Stepwise changes to a nanobody against the methyltransferase RsmG

The target was ribosomal RNA small subunit methyltransferase G (RsmG) from an alphaproteobacterium, an enzyme that methylates the RNA of the small ribosomal subunit. The sequence used, which may be a single domain of the protein, was: MTKNEIIKLYDIKKDKVILIDRYLKHLKKNNTQINLVGRSTLFNAWDRHVSDSLQLTQFIKNKKSKIIDLGTGAGIPGIIISIMGYNNIVMVDSKKKKIEFVKSCLSLLPIKPTLINSRIEDMKKITADFIVARALSPLFKLINYSLFFANNNTTMVFLKGRSVNIEINEAKKKFFFNYNLYKTKTSGDGFVVKIKNIKRK

The binder was a nanobody, a single antibody domain that contacts its target mainly through three loops, CDR1, CDR2 and CDR3. Its starting sequence was: QVQLVESGGGLVQAGGSLRLSCAASGSISSDNIMGWYRQAPGKQRELVAAISSEGYTAYADSVKGRFTISRDNAKNTVYLQMNSLKPGDTAVYYCNLEDYGEDDSYDYWGQGTQVTVSS

Structure prediction before any mutation:
């Protein structure tokens, strides 16, 4: 999808388009020194990085919902969700350089998310309404991490690749959970996986 | 930057066997999924078999009992043992890697290797 198609699809206001463009410019500049994202993805960053994050917002209707972004990396999806007006985001990554990059983006944001430099397994227990992730781990590991932050009302919304059905089958050996699959609207073969009601087997 | 190199394709008579291999090189995380996809002329690319880094496997129904996927994690190499080959197995076979690396690139493909099954 082109930038203009994505803007129309999600009805993105001009002030938010400007903030997203500033974030992407900052990402491109820093990616030359820190490998934050794959270099080939920068030519089509709206399609590869922004569109998928915007699709996640379709599952999160209340902008005050508590959201945890696991393994935020370059701040995707967390920074895009924040720009779209979600004001209760916790962004977690174990890599100090990644968190420092995201910290350098905070002046671009209307509301500053909480940043945590920690391994997920070392965090104090906190409860979230939504848990989001992109490319952090296999699905069964993401589910395992999510149990630490989940209650009965928590929804997990993950960006996954073409092998998502294999990952679901693998995770079903270890956990009970409900799920729905949604194709991403990007040019890739990706999926959004919505998960609820996790229990260990 | 990840590169995938397939080998082991060729011409074989129906009922015969082939073993495909695919070696992945470059910066690869310890968590990944390797697999084989195939594409016959005029058809869509379809899954044949996949294997996670923890050894969990999946197969297309059309190949169950005939094909076996395995991997060597130390060499980042995936294998496909193809037995009882049928003319309908004729296709280009592509190696695939889905990697959970830090650079947000998930999906790598080999150049493909031709498998031709004659009667």
């Amino acid at each position: 999808m082109t930038k203009n198609e994505i803007i129309k699809l999600y009805d993105i206001k001009k002030d938010k388009v400007i903030l997203i463009d500033r974030y992407l410019k900052h990402l491109k500049k820093n990616n030359t020194q820190i490998n934050l994202v794959g270099r080939s993805t920068l030519f089509n960053a709206w399609d590869r990085h922004v569109s998928d994050s915007l699709q996640l917002t379709q599952f999160i209707k209340n902008k005050k919902s508590k959201i945890i972004d696991l393994g935020t990396g370059a701040g995707i999806p967390g920074i895009i969700i924040s720009i779209m007006g979600y004001n209760n985001i916790v962004m977690v990554d174990s890599k100090k350089k990644k968190i420092e990059f995201v910290k350098s983006c905070l002046s671009l944001l209307p509301i500053k998310p909480t940043l945590i430099n920690s391994r997920i397994e070392d965090m104090k227990k906190i409860t979230a309404d939504f848990i989001v992730a992109r490319a952090l781990s296999p699905l069964f590991k993401l589910i395992n991490y999510s149990l630490f932050f989940a209650n009965n009302n928590t929804t997990m919304v993950f960006l996954k690749g073409r092998s998502v059905n294999i990952e679901i089958n693998e995770a079903k050996k270890k956990f009970f959970f409900n799920y729905n699959l949604y194709k991403t609207k990007t040019s890739g073969d990706g999926f959004v996986v919505k998960i609820k009601n996790i229990k260990r087997k | 930057q990840v590169q995938l190199v397939e080998s082991g394709g060729g011409l074989v008579q129906a009922g015969g066997s082939l073993r495909l291999s695919c070696a992945a090189s470059g910066s690869i995380s310890s968590d990944n999924i390797m697999g084989w996809y195939r594409q016959a002329p005029g058809k869509q690319r379809e899954l044949v078999a996949a294997i996670s880094s923890e050894g969990y496997t999946a197969y297309a129904d059309s190949v169950k009992g005939r094909f076996t996927i395995s991997r060597d994690n130390a060499k980042n190499t995936v294998y496909l043992q193809m037995n009882s080959l049928k003319p309908g197995d004729t296709a280009v076979y592509y190696c695939n890697l889905e990697d959970y690396g830090e650079d947000d690139s998930y999906d790598y493909w080999g150049q493909g290797t031709q498998v031709t099954v004659s009667s």

Residues are numbered sequentially along each chain, not by an antibody scheme. Both the structures and the effects on binding described here came from computational prediction; none was measured in a laboratory.

The site on the target combined helical residues (K98, F140, K141, I166, E167, N169, E170, K173), the strand residue K160, and loops containing N35 to G38, K95, R134 to P138, R162 and S163. It was rich in lysine and arginine, but also offered acidic residues (E167, E170) and nonpolar ones (F140, I166, P138). In the starting model, binder residues D31, E54, D104 and D107 formed salt bridges with K141, K174, R134 and R162 respectively. Each step below altered the best design so far, and a change was kept only if the result was predicted to bind better.

The first step was Y100W, in CDR3. Y100 of the binder lay against S137, P138 and E167 of the target and hydrogen-bonded to E167. The Y100W change was predicted to hurt binding, and Y100 was retained. The model did not place the tryptophan with confidence, so its contacts could not explain the result.

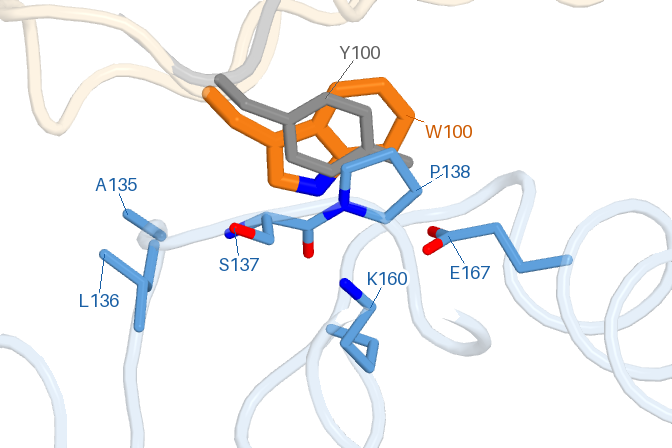
Close-up of Y100W, with the old side chain in gray, the new one in orange and target residues A135, L136, S137, P138, K160 and E167 in blue. Only one of the repeated predictions is pictured each time, with dashes for its possible hydrogen bonds; a bond that most other predictions lack is treated as absent in the text.

The next step was E54Y, in CDR2. E54 touched F140 and formed a salt bridge with K174. The binder carrying E54Y was predicted to outperform the best design so far by a wide margin, and the change was carried forward. Y54 lay against F140 and E170 and hydrogen-bonded to K141. The likely reason is that an aromatic ring suits a neighbour such as F140 better than a charged carboxylate does, even at the cost of a salt bridge.

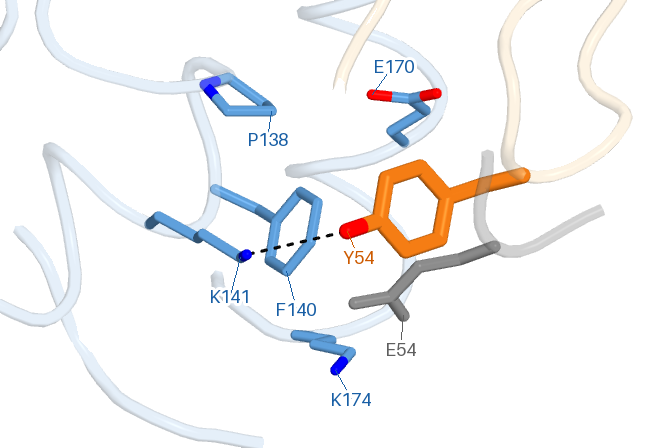
Close-up of E54Y with target residues P138, F140, K141, E170 and K174.

D103S followed, in CDR3, where D103 formed a salt bridge with K98. Of the two, the best design so far and the D103S variant, the better predicted binder was neither, and D103 was retained. S103 had no lasting contact with the target. The salt bridge with K98 therefore probably contributed little to the predicted binding.

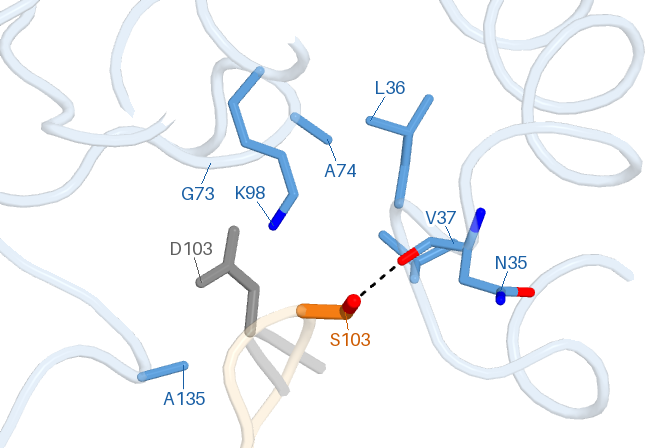
Close-up of D103S with target residues N35, L36, V37, G73, A74, K98 and A135.

The fourth step was D107E, near the end of CDR3, where D107 formed a salt bridge with R162. D107E seemed to enhance the predicted affinity, and the glutamate was kept. E107 preserved the salt bridge, while Y100, elsewhere in the loop, gained a hydrogen bond to K160. The longer acid may have suited R162 better, although the contacts at position 107 itself did not show a difference.

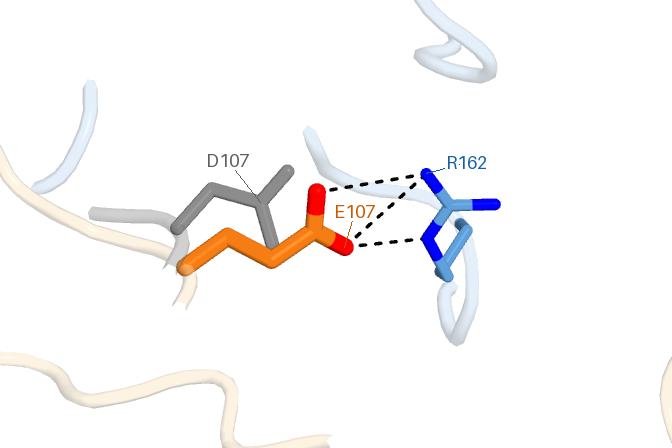
Close-up of D107E with target residue R162.

Y56F removed a single hydroxyl group in CDR2. Y56 packed against N169, E170 and K173, with no hydrogen bond seen from its side chain. The predicted affinity for the target improved, and F56 joined the best design so far. The phenylalanine touched the same three residues. A plausible reason is that the ring supplied the useful contact, while the hydroxyl was a polar group without a partner.

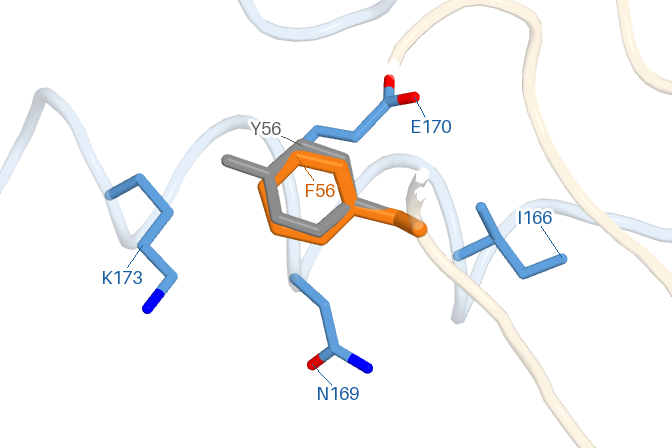
Close-up of Y56F with target residues I166, N169, E170 and K173.

Y100W was then tried again, now in the altered background. Here Y100 touched A135, S137, P138 and E167 and hydrogen-bonded to both K160 and E167. The change was again predicted to hurt binding, and Y100 stayed. W100 still packed on S137, P138 and E167 and hydrogen-bonded to the backbone of S137, but the bonds to K160 and E167 were gone, and I33 lost its contact with E167. The lost polar contacts probably outweighed the larger ring.

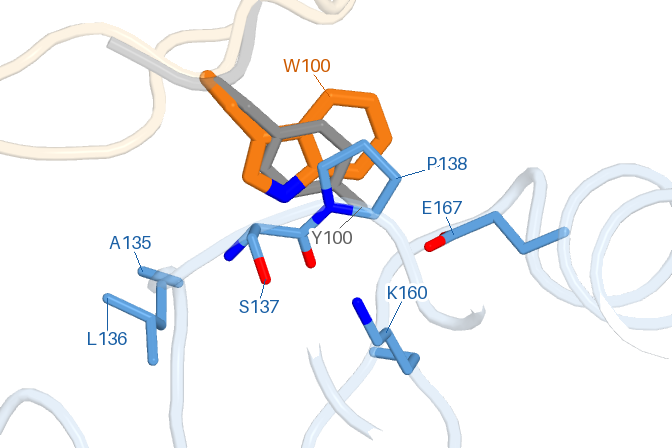
Close-up of Y100W in the later background with target residues A135, L136, S137, P138, K160 and E167.

E107T replaced the acid that formed a salt bridge with R162. The binder carrying E107T was predicted to underperform the best design so far by a wide margin, so E107 was retained. T107 made only slight contact with R162, and Y100 no longer touched A135, although E98 now packed on R162. Threonine is short and uncharged, so the loss of charge pairing with the arginine is the likely cause.

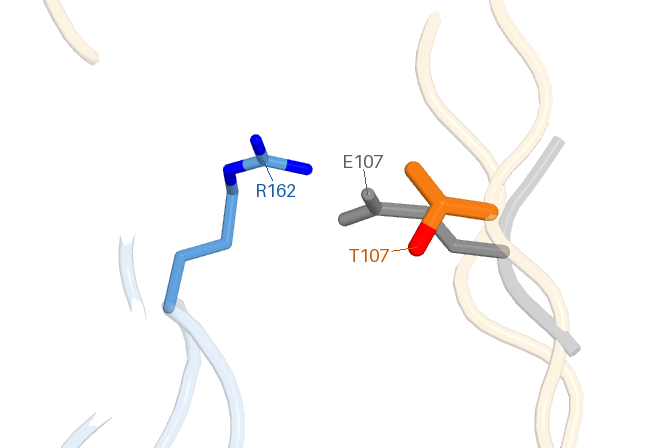
Close-up of E107T with target residue R162.

Y106R put a positive charge in CDR3 at a residue that made only slight contact with V37 and G38. Of the two, the better predicted binder was the best design so far, and Y106 was kept. R106 found no stable partner on the target. E102 gained packing on K95 and D103 a salt bridge with K98, but Y100 lost its hydrogen bond to K160. An added positive charge was probably unwelcome on a surface already rich in lysine and arginine.

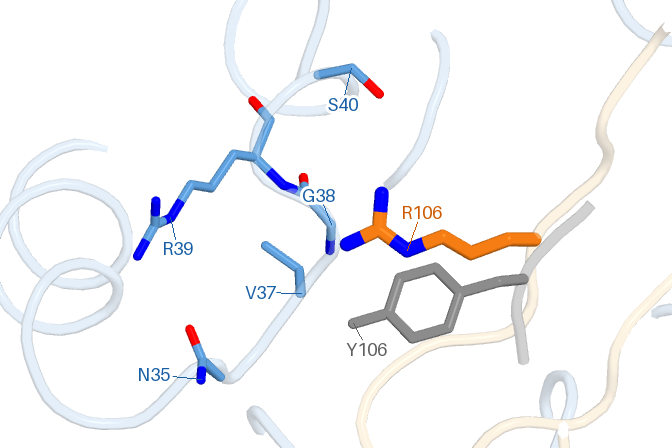
Close-up of Y106R with target residues N35, V37, G38, R39 and S40.

E98I exchanged a charged CDR3 residue for a nonpolar one. E98 hydrogen-bonded to S163. E98I seemed to diminish the predicted affinity, and E98 remained. I98 only grazed R162 and S163, F56 lost its contact with N169, and Y100 lost A135; the backbone of E102 gained a hydrogen bond to K95. Isoleucine's side chain cannot hydrogen-bond, which probably cost the design its link to S163.

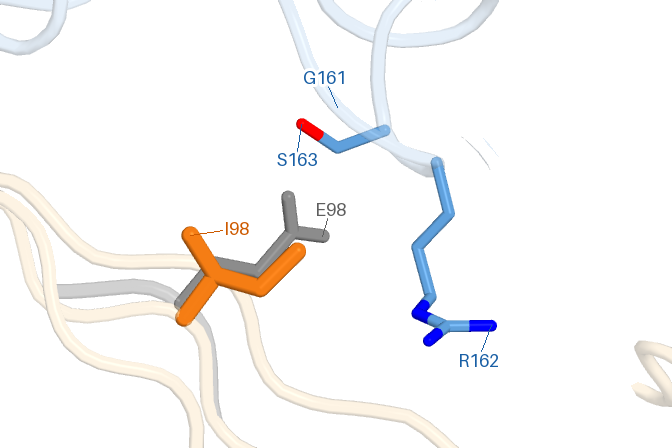
Close-up of E98I with target residues G161, R162 and S163.

Y100P tested a small, non-aromatic residue at the CDR3 position that bonded to K160 and E167 and packed on A135, S137, P138 and E167. The predicted affinity worsened, and Y100 was retained. P100 touched only S137 and P138, while E98 gained contacts with R162 and S163. Proline has neither the aromatic ring nor the hydroxyl of tyrosine, which fits the loss.

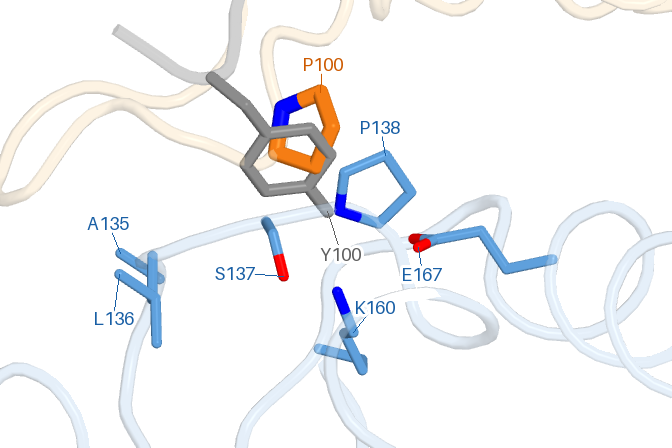
Close-up of Y100P with target residues A135, L136, S137, P138, K160 and E167.

S52G, in CDR2, removed a side chain that hydrogen-bonded to E170. The change was predicted to hurt binding badly, and S52 was kept. G52 had no stable contact. Y54, F56 and D103 gained packing on K141, I166 and L36, but I33 lost S163 and Y100 lost both A135 and K160. The missing hydrogen bond to E170 is a likely contributor.

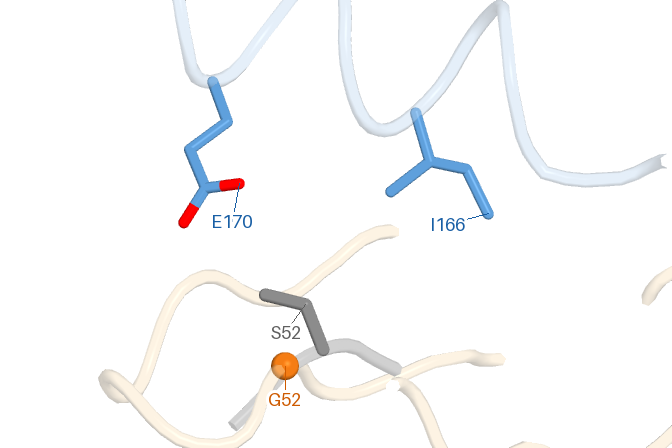
Close-up of S52G with target residues I166 and E170.

D31A, in CDR1, removed the acid that packed on P138 and formed a salt bridge with K141. The binder carrying D31A was predicted to underperform the best design so far by a wide margin, and D31 was retained. A31 still touched P138, but the salt bridge was gone, and Y100 again lost A135 and K160. New contacts from E98 to S163 did not compensate. The lost charge pairing with K141 probably mattered most.

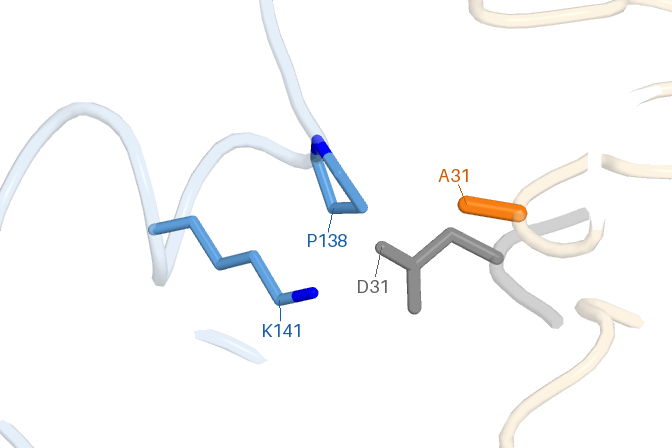
Close-up of D31A with target residues P138 and K141.

I33V trimmed a CDR1 side chain that packed on S163, I166 and E167. Of the two, the better predicted binder was the best design so far, so I33 stayed. V33 kept only S163, although E98 gained contacts with R162 and S163. Valine is smaller by one carbon, and the reduced nonpolar contact is a reasonable explanation.

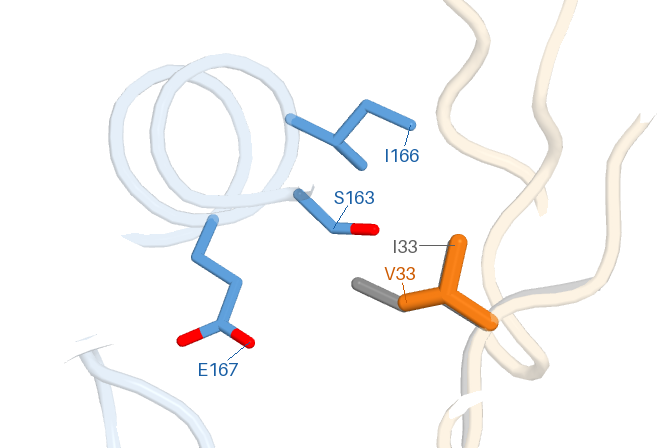
Close-up of I33V with target residues S163, I166 and E167.

E102D shortened a CDR3 acid that formed a salt bridge with K95. E102D seemed to diminish the predicted affinity, and E102 was kept. D102 had no lasting contact, and Y100 lost A135 and K160. The charge was unchanged, so the shorter side chain probably failed to maintain the pairing.

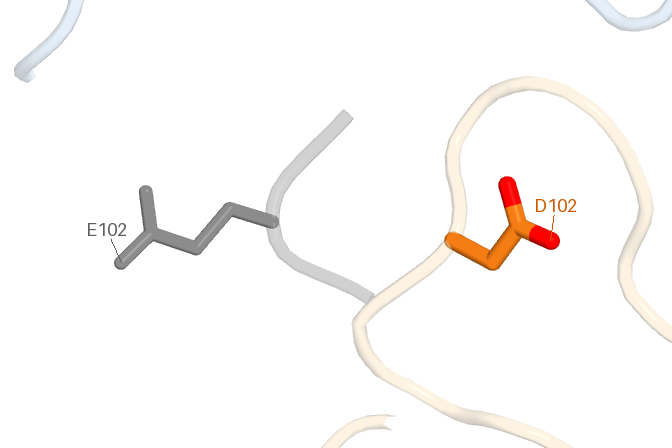
Close-up of E102D, with the old binder laid onto the new pose and no target residue close enough to be drawn.

T57M enlarged a CDR2 residue that only brushed I166. The predicted affinity for the target was maintained, and T57 was retained. M57 also made only slight contact with I166, which fits a position at the margin of the interface.

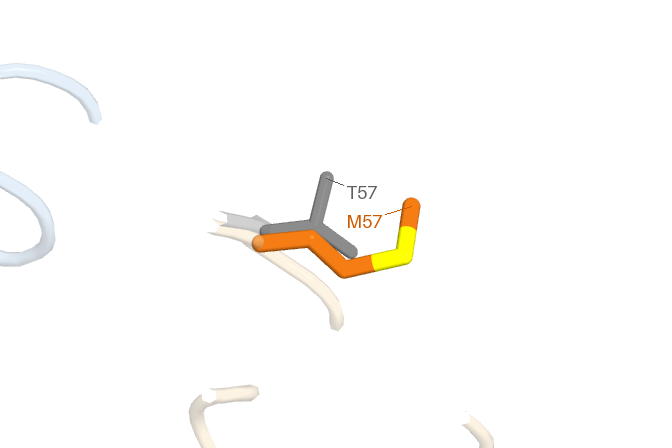
Close-up of T57M, with no target residue close enough to be drawn.

E107Y returned to the residue paired with R162, this time offering an aromatic ring. The change was predicted to hurt binding badly, and E107 stayed. Y107 packed on R162 and hydrogen-bonded to its backbone, yet the salt bridge was lost, as were the contacts of I33 with E167 and of Y100 with A135 and K160. Packing was apparently no substitute for a negative charge beside this arginine.

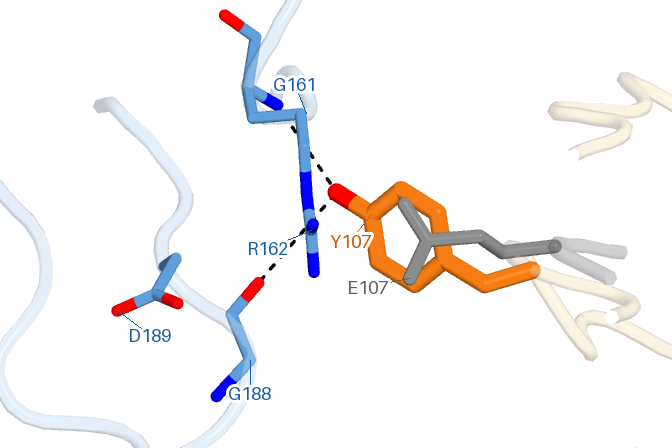
Close-up of E107Y with target residues G161, R162, G188 and D189.

E98I and Y100W were then made together. E98 hydrogen-bonded to S163; Y100 packed on A135, S137, P138 and E167 and bonded to K160 and E167. The binder carrying both changes was predicted to outperform the best design so far, and both were carried forward. I98 now packed on S163, and W100 kept all four packing partners and hydrogen-bonded to the backbone of S137. D31 gained packing on K141, and L47 and F56 gained I166, while I33 lost S163 and E167. Each change alone had been predicted to hurt in this same background, so the gain belonged to the pair, perhaps through the fuller packing.

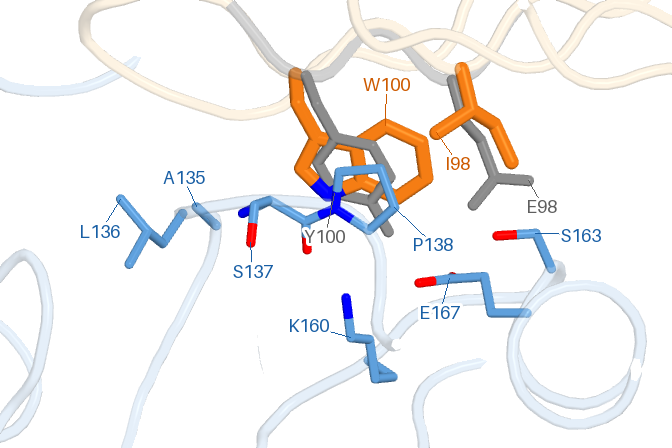
Close-up of Y100W and E98I with target residues A135, L136, S137, P138, K160, S163 and E167.

The last step joined S52A and F56L, both in CDR2. S52 hydrogen-bonded to E170, and F56 packed on I166, N169, E170 and K173. Of the two designs, the better predicted binder, by a wide margin, was the best design so far, and neither change was kept. A52 made no stable contact, L56 retained only E170 and K173, and Y54 lost its hydrogen bond to K141. Loss of the serine hydroxyl and of the aromatic ring may both have contributed, but their shares could not be separated.

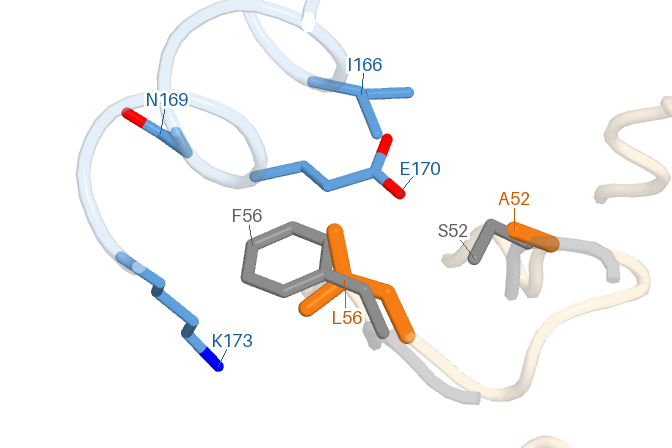
Close-up of F56L and S52A with target residues I166, N169, E170 and K173.

The overall best was therefore the design carrying E54Y, Y56F, E98I, Y100W and D107E, predicted to bind far better than the starting nanobody. Its sequence was: QVQLVESGGGLVQAGGSLRLSCAASGSISSDNIMGWYRQAPGKQRELVAAISSYGFTAYADSVKGRFTISRDNAKNTVYLQMNSLKPGDTAVYYCNLIDWGEDDSYEYWGQGTQVTVSS

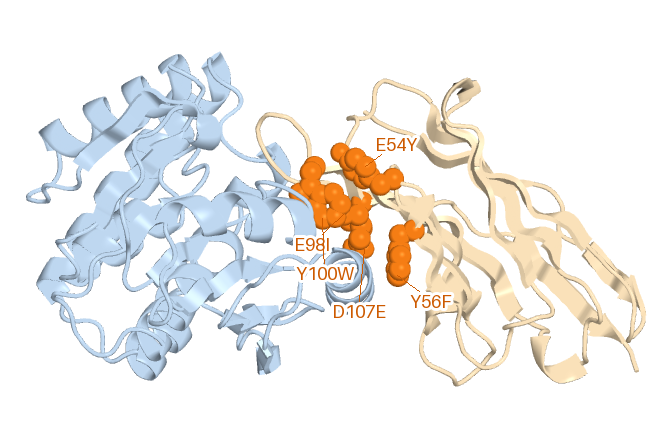
The whole final complex, with the target in pale blue, the binder in pale orange and the side chains that differ from the start as orange spheres.

Taken together, the predictions favored a binder that answered this target's positive charges with well-placed acids. An acid was favored at position 107 facing R162, with glutamate ahead of aspartate and both uncharged replacements much worse. D31 facing K141 and the full-length E102 facing K95 were also favored, whereas D103 appeared dispensable. S52 was best left as serine, facing E170. In CDR2, tyrosine was favored at 54 beside F140, and phenylalanine over tyrosine at 56; leucine at 56 was tested only alongside S52A, so its own effect remained unclear. Isoleucine was favored over valine at 33. Positions 98 and 100 were best treated as a pair: isoleucine with tryptophan was favored, but either one alone was not, and proline at 100 was also unfavorable. The predictions advised against removing the acids at 31 and 107, shortening E102, or placing arginine at 106, while position 57 offered little to gain from the one change tried.